# Shaping a minibinder against methyltransferase H

The target was ribosomal RNA large subunit methyltransferase H from the Patescibacteria group. Its binding site lay across helices and neighboring loops, with aromatic and aliphatic side chains bordered by charged ones.

Target sequence: MKIKIITIGKPKLSFVKSGFEEYIKRLRGYHRVEVVHLPDNVVEEKIVKLCDNDFVVMLDERGKEFSSKELAFFLNKKSVQGVGKIIFLIGGPDGHGDVVKSRADMLLSMSKLTFPHDIALLLISEALYRASTIIHNHPYHRD

Starting minibinder, 64 residues: QSFLDFESSDGSAAAVLREAMEEMQRVFRRAMEVLREAGFSEAELEEALREFLRLLREYFRQNQ

A model of the two together, with the target as the first chain:
């Protein structure tokens, strides 16, 4: 199963950039991973076009919070169902408008607070890696 | 606002702000753990802390 990460803008915080790159490197041990950084001024139509007909998970504070095991179950379930690619969409500092929100197949929350987009990038990259280690029984995850 | 979901508080403005600070601290603590597991040195973690404090200050300035 292929993972595509679409972000609005690039990480501004140096520790986010470095941490994100490390976890993407590790995640590529389990999946084909594509990362797309869109400009801050991208129009929603372009975002929707990049989603094509793929399954889209949008990071949004109104979404469901997943445990590491729940995210692992979700990824494995989509793979077993024959889903070839999942898109993880991380919005800019101001979030997404209604057009992009309507395109998303699922909303995922990293926190109930709206917090800086940069921290969300770090946390989701680690969460996907951790979920993949659970699927493959790697000892990185500890309960 | 999302931090009003911490309903066990007394509901005052001070309690709401305290719960938001606690959630931000939890998020940052998790980020620091994630960075340490990525192999960040103590010096790199100290710099990350300084960057986070600047970020936290800006967050609360925008939400005042």
């Amino acid at each position: 199963m292929k993972i595509k990460i679409i972000t609005i803008g690039k990480p501004k915080l140096s520790f986010v950039k470095s941490g994100f790159e490390e976890y993407i490197k590790r995640l590529r041990g389990y999946h084909r991973v594509e990362v797309v950084h869109l400009p801050d001024n991208v129009v929603e139509e372009k975002i929707v076009k990049l989603c094509d007909n793929d399954f889209v998970v949008m990071l949004d504070e109104r979404g469901k919070e997943f445990s590491s095991k729940e995210l692992a179950f979700f990824l494995n379930k989509k793979s077993v169902q024959g889903v070839g690619k999942i898109i993880f969409l991380i919005g800019g500092p101001d979030g997404h408008g209604d057009v992009v929100k309507s395109r998303a197949d699922m909303l995922l929350s990293m926190s109930k607070l709206t917090f800086p987009h940069d921290i969300a990038l770090l946390l989701i990259s680690e969460a996907l890696y951790r979920a993949s280690t659970i699927i493959h029984n790697h000892p990185y995850h500890r309960d | 606002q999302s931090f009003l979901d911490f309903e066990s508080s007394d509901g005052s403005a001070a309690a709401v702000l305290r719960e938001a600070m606690e959630e931000m601290q939890r998020v940052f603590r998790r980020a620091m753990e994630v960075l340490r597991e990525a192999g960040f040195s103590e010096a790199e973690l100290e710099e990350a802390l300084r960057e986070f404090l600047r970020l936290l200050r800006e967050y609360f300035r925008q939400n005042q």

All structures and effects on binding described here were predicted by computation, not measured. Initially, the binder's second helix ran from target Leu113 and Phe115 to Tyr23 and Arg26, while its third helix met target Leu13, Phe15 and Ile119. Each candidate made one swap in the running best.

## 1. Phenylalanine in place of Leu35

Binder Leu35, in the second helix, rested against target Phe15 and Leu122. With phenylalanine, the candidate ranked far higher and became the running best. The ring met target Phe15, Ser18 and Gly19, and the binder shifted, bringing its Met24 against target Ile119. Glycine leaves a hollow on a helix, which the ring probably filled.

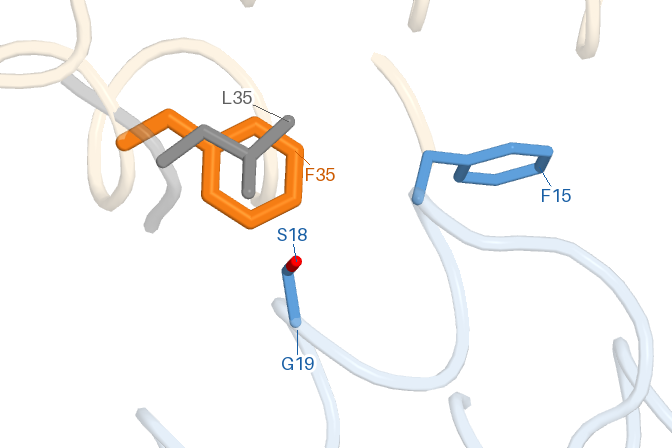
Binder Leu35 (gray, overlaid on the new pose) and its phenylalanine replacement (orange) beside target Phe15, Ser18 and Gly19 (blue). Each close-up shows one of several predicted models, with close polar atoms joined by dashes; the discussion ignores those that don't recur across predictions.

## 2. Leucine in place of Phe52

From the third helix, binder Phe52 touched target Phe15. The swap was predicted to impair binding greatly and was dropped. Leucine reached target Phe15 and Ile119, but the binder moved and its Glu23 lost target Phe115. Aromatic pairing may have steadied the earlier arrangement.

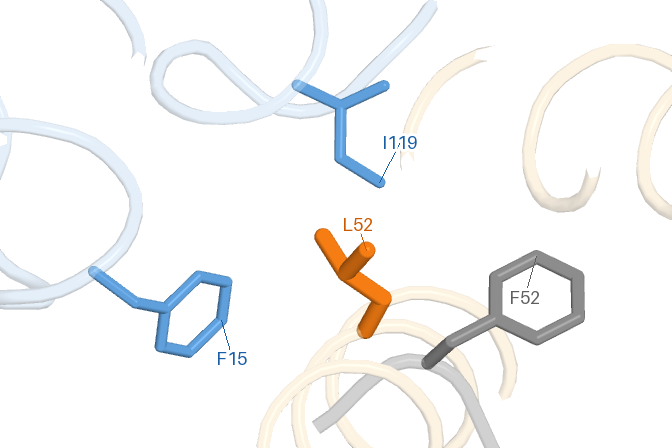
Leucine in place of Phe52, old binder overlaid on the new pose, with target Phe15 and Ile119.

## 3. Phenylalanine in place of Ala20

Binder Ala20 lay against target Leu113. This candidate ranked far lower and was discarded. The ring contacted target Phe115 and Pro116 instead, suggesting that it could not fit where the methyl group had sat.

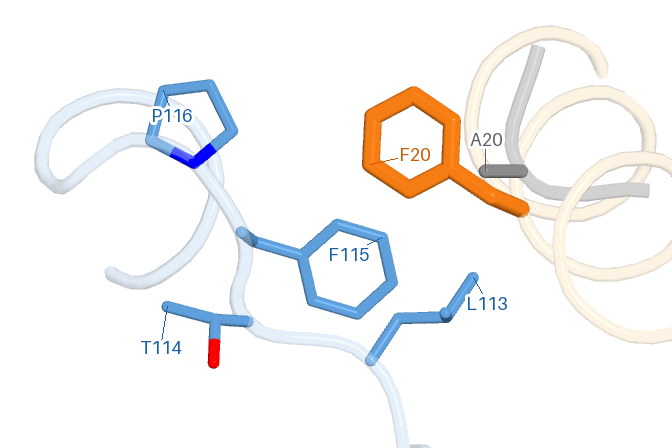
Phenylalanine in place of Ala20, with target Leu113 through Pro116.

## 4. Leucine in place of Ala38

Binder Ala38 only grazed target Glu22. Leucine ranked far lower, leaving the running best unchanged. The complex could not be modelled reliably, so contacts offered no explanation; a branched hydrocarbon perhaps suited this polar edge poorly.

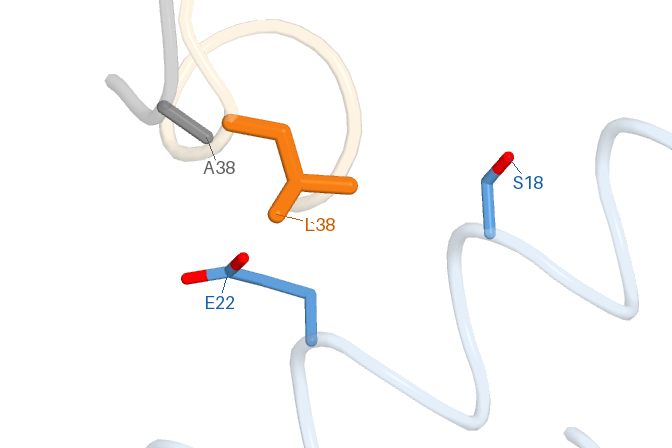
Leucine in place of Ala38, overlaid on the earlier pose, with target Ser18 and Glu22.

## 5. Phenylalanine in place of Val27

Binder Val27 nestled against target Leu122 and Leu123. The ranking hardly moved, and valine stayed. Phenylalanine kept both leucines and added target Glu126, while the binder shifted, gaining target Lys112 but separating its Met24 from target Ile119. Gains and losses may have cancelled.

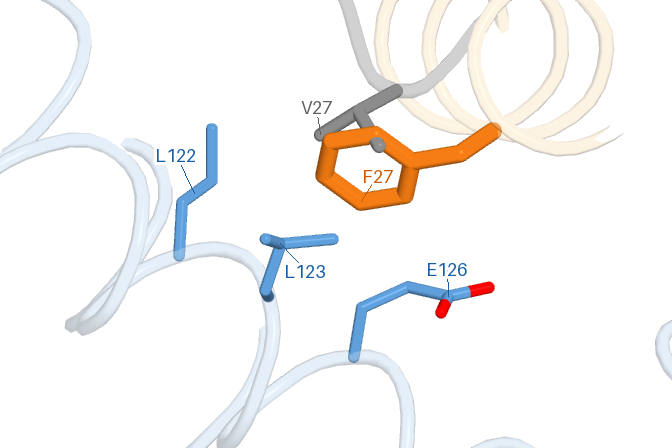
Phenylalanine in place of Val27, with target Leu122, Leu123 and Glu126.

## 6. Tryptophan in place of Met24

Binder Met24 spanned target Phe115, Pro116 and Ile119. Tryptophan was predicted to impair binding severely and was rejected. Only the Phe115 contact survived, probably because a rigid double ring could not follow the surface as flexible methionine had.

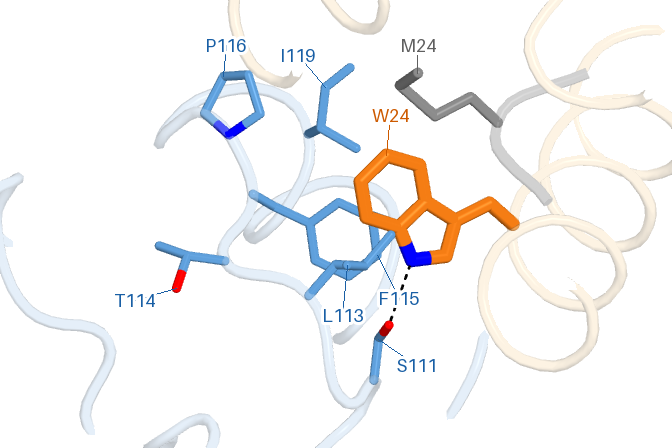
Tryptophan in place of Met24, with target residues including Phe115, Pro116 and Ile119.

## 7. Alanine in place of Val34

Binder Val34 sat among target Glu22, Tyr23 and Arg26. Trimming it gave a candidate that ranked far lower, so valine remained. No dependable placement emerged. Valine's two methyl groups plausibly supplied packing that held this end of the helix.

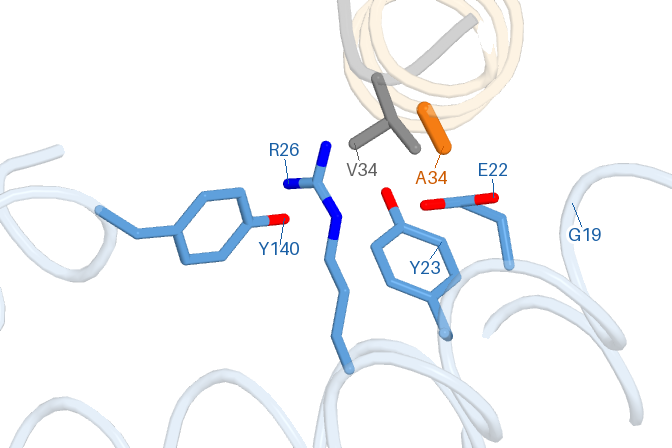
Alanine in place of Val34, overlaid on the earlier pose, near target Glu22, Tyr23 and Arg26.

## 8. Glutamate in place of Ser2

Binder Ser2, in a terminal loop, made no lasting contact with the target. Predicted binding was essentially unchanged, and the swap was not kept. Glutamate found no partner either, presumably lying too far away to matter.

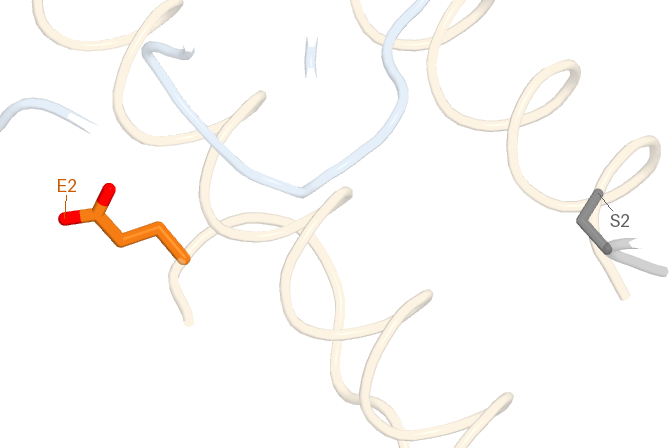
Glutamate in place of Ser2, old binder overlaid on the new pose, with no target residue nearby.

## 9. Isoleucine in place of Ala31

Binder Ala31 lightly brushed target Tyr23 and Leu122. The isoleucine candidate ranked lower and was set aside. It made fuller contact with both residues, so the added hydrocarbon may have crowded them or covered the tyrosine hydroxyl without offering a hydrogen bond.

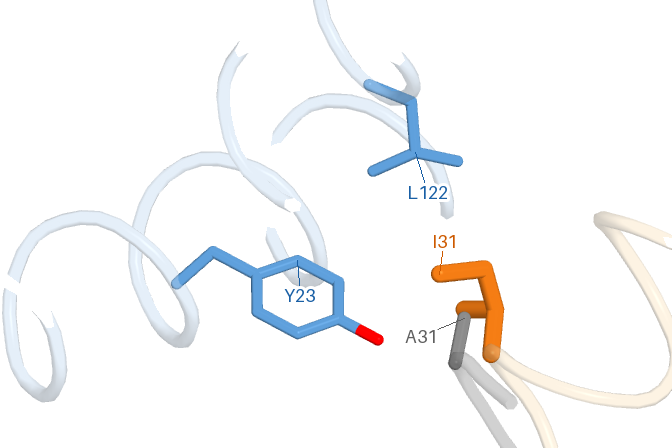
Isoleucine in place of Ala31, with target Tyr23 and Leu122.

## 10. Tyrosine in place of Val27

Binder Val27 still touched target Leu122 and Leu123. Tyrosine ranked far lower and was not retained. It met target Leu123 and Glu126 but lost Leu122. Since phenylalanine had been tolerated, the likely difficulty was accommodating a hydroxyl at the ring's tip.

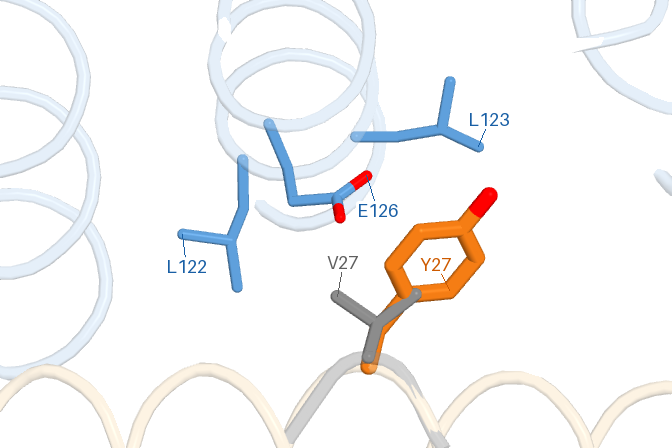
Tyrosine in place of Val27, with target Leu122, Leu123 and Glu126.

## 11. Tyrosine in place of Arg30

Binder Arg30 lay near another positive charge, target Arg130. The swap was predicted to impair binding, and arginine stayed. Tyrosine leaned on target Arg130 and hydrogen-bonded to it, an apparently favorable exchange that left the result unexplained.

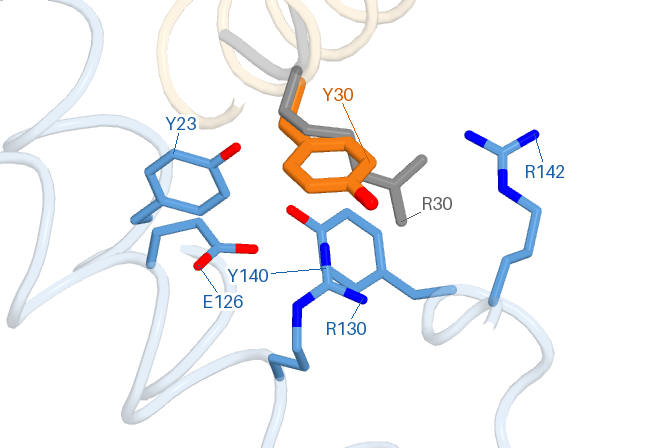
Tyrosine in place of Arg30, with target residues including Glu126, Arg130 and Tyr140.

## 12. Threonine in place of Ala31

Binder Ala31 had only glancing contact with target Tyr23 and Leu122. With threonine, the candidate ranked higher and became the running best. The new residue pressed against target Tyr23 and hydrogen-bonded to it through both side chain and backbone. Elsewhere, binder Val16, Glu23 and Val27 gained target Leu113, Leu123 and Glu126, respectively. The contrast with isoleucine suggested that a compact polar group suited this tyrosine.

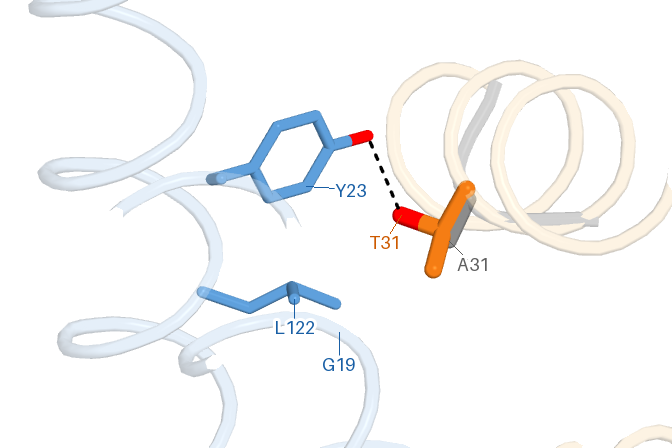
Threonine in place of Ala31, with target Gly19, Tyr23 and Leu122.

## 13. Threonine in place of Val27

Binder Val27 now contacted target Leu122, Leu123 and Glu126. Threonine ranked about level and was not adopted. It preserved those contacts, probably because its shape resembles valine's. Binder Arg30 gained a salt bridge to target Glu126 but lost a hydrogen bond to the backbone of target Asp143.

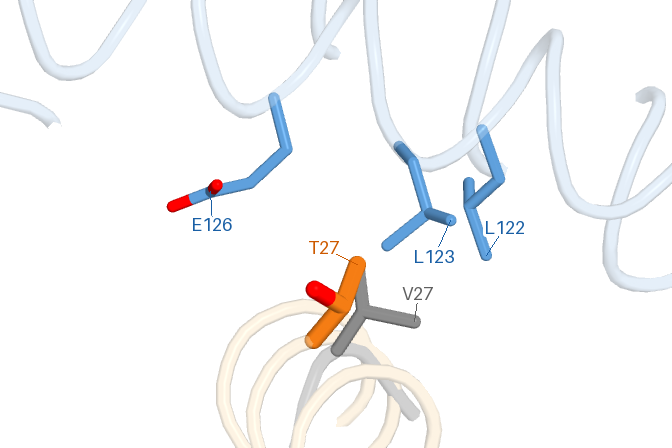
Threonine in place of Val27, with target Leu122, Leu123 and Glu126.

## 14. Phenylalanine in place of Met24

Binder Met24 still bridged target Phe115, Pro116 and Ile119. This candidate ranked lower, so methionine remained. The ring kept only Ile119, and neighboring binder Glu23 lost target Phe115 and Leu123. As with tryptophan, a stiff aromatic group seemed unable to cover the patch.

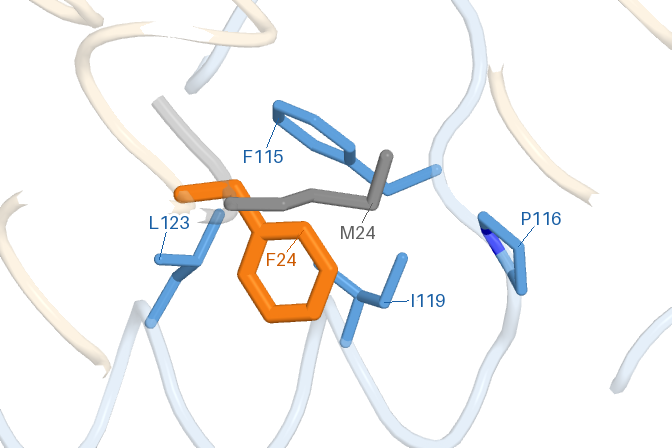
Phenylalanine in place of Met24, with target Phe115, Pro116, Ile119 and Leu123.

## 15. Glutamine in place of Ala38

Binder Ala38 scarcely reached target Glu22. Glutamine left predicted binding much the same and was not carried forward. It lay more fully against Glu22. Its tolerance suggested that leucine's difficulty had been branching or hydrophobicity rather than size alone.

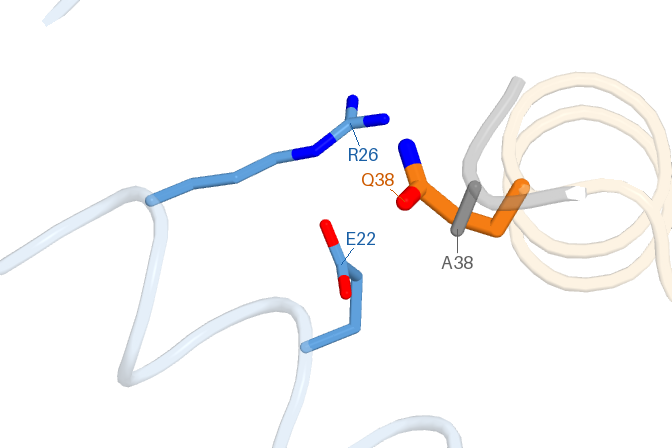
Glutamine in place of Ala38, with target Glu22 and Arg26.

## 16. Isoleucine in place of Leu56

Binder Leu56, in the third helix, had no persistent target partner. The candidate ranked alongside the running best, which stood. Isoleucine also stayed clear of the target, likely explaining the tolerance, although binder Met24 lost target Pro116.

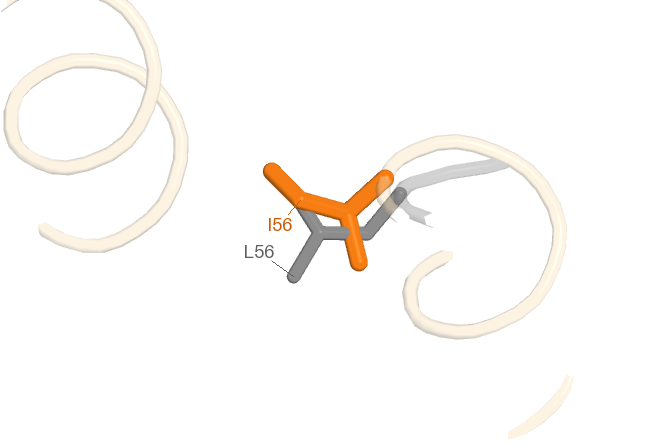
Isoleucine in place of Leu56, with no target residue nearby.

## 17. Lysine in place of Glu23

Binder Glu23 lay along target Phe115 and Leu123. Reversing the charge made little difference to the ranking, and glutamate stayed. Lysine kept Phe115, formed a salt bridge with target Glu65 and hydrogen-bonded to the backbone of target Met110. These gains were perhaps offset as binder Met24 and Arg30 lost packing against target Pro116 and Asp143, respectively.

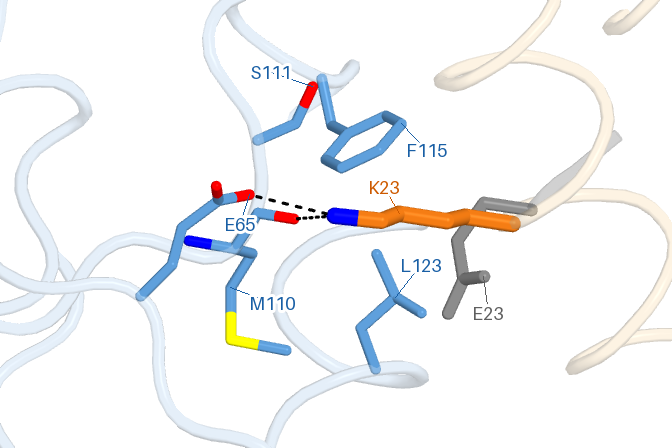
Lysine in place of Glu23, with target residues including Glu65, Met110 and Phe115.

## What the target wants from a binder

The overall best design carried phenylalanine in place of Leu35 and threonine in place of Ala31. It ranked far higher than the start, with a confidently predicted interface.

Final sequence: QSFLDFESSDGSAAAVLREAMEEMQRVFRRTMEVFREAGFSEAELEEALREFLRLLREYFRQNQ

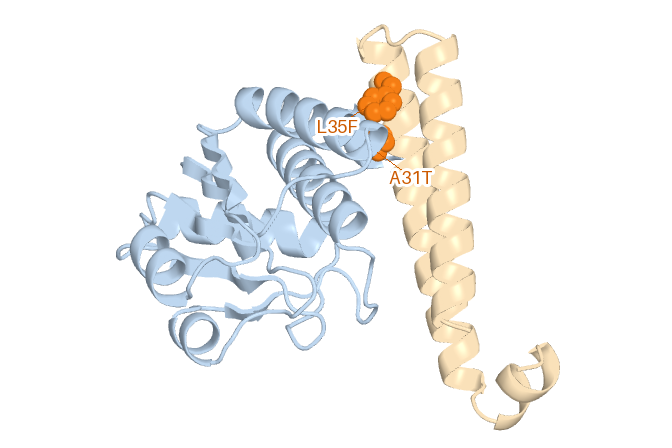
The final complex, with the target pale blue, the binder pale orange and the changed side chains as orange spheres.

The predictions favored aromatic rings at binder positions 35 and 52 around target Phe15, a small hydrogen-bonding side chain at 31 beside target Tyr23, and valine at 34. They preferred flexible methionine at 24 across target Phe115, Pro116 and Ile119, alanine at 20, and arginine at 30, which in the final model formed a salt bridge with target Asp143. Binder Glu51 and Tyr59 hydrogen-bonded to the target backbone but were never varied.

On the binder, the predictions disfavored the rings tried at 20, 24 and 30, isoleucine at 31, alanine at 34, and leucine at 38 or 52. Position 27 accepted valine, threonine or phenylalanine, but not tyrosine. Overall, predicted binding favored a match to local shape and polarity, and extra contacts alone did not ensure a higher rank.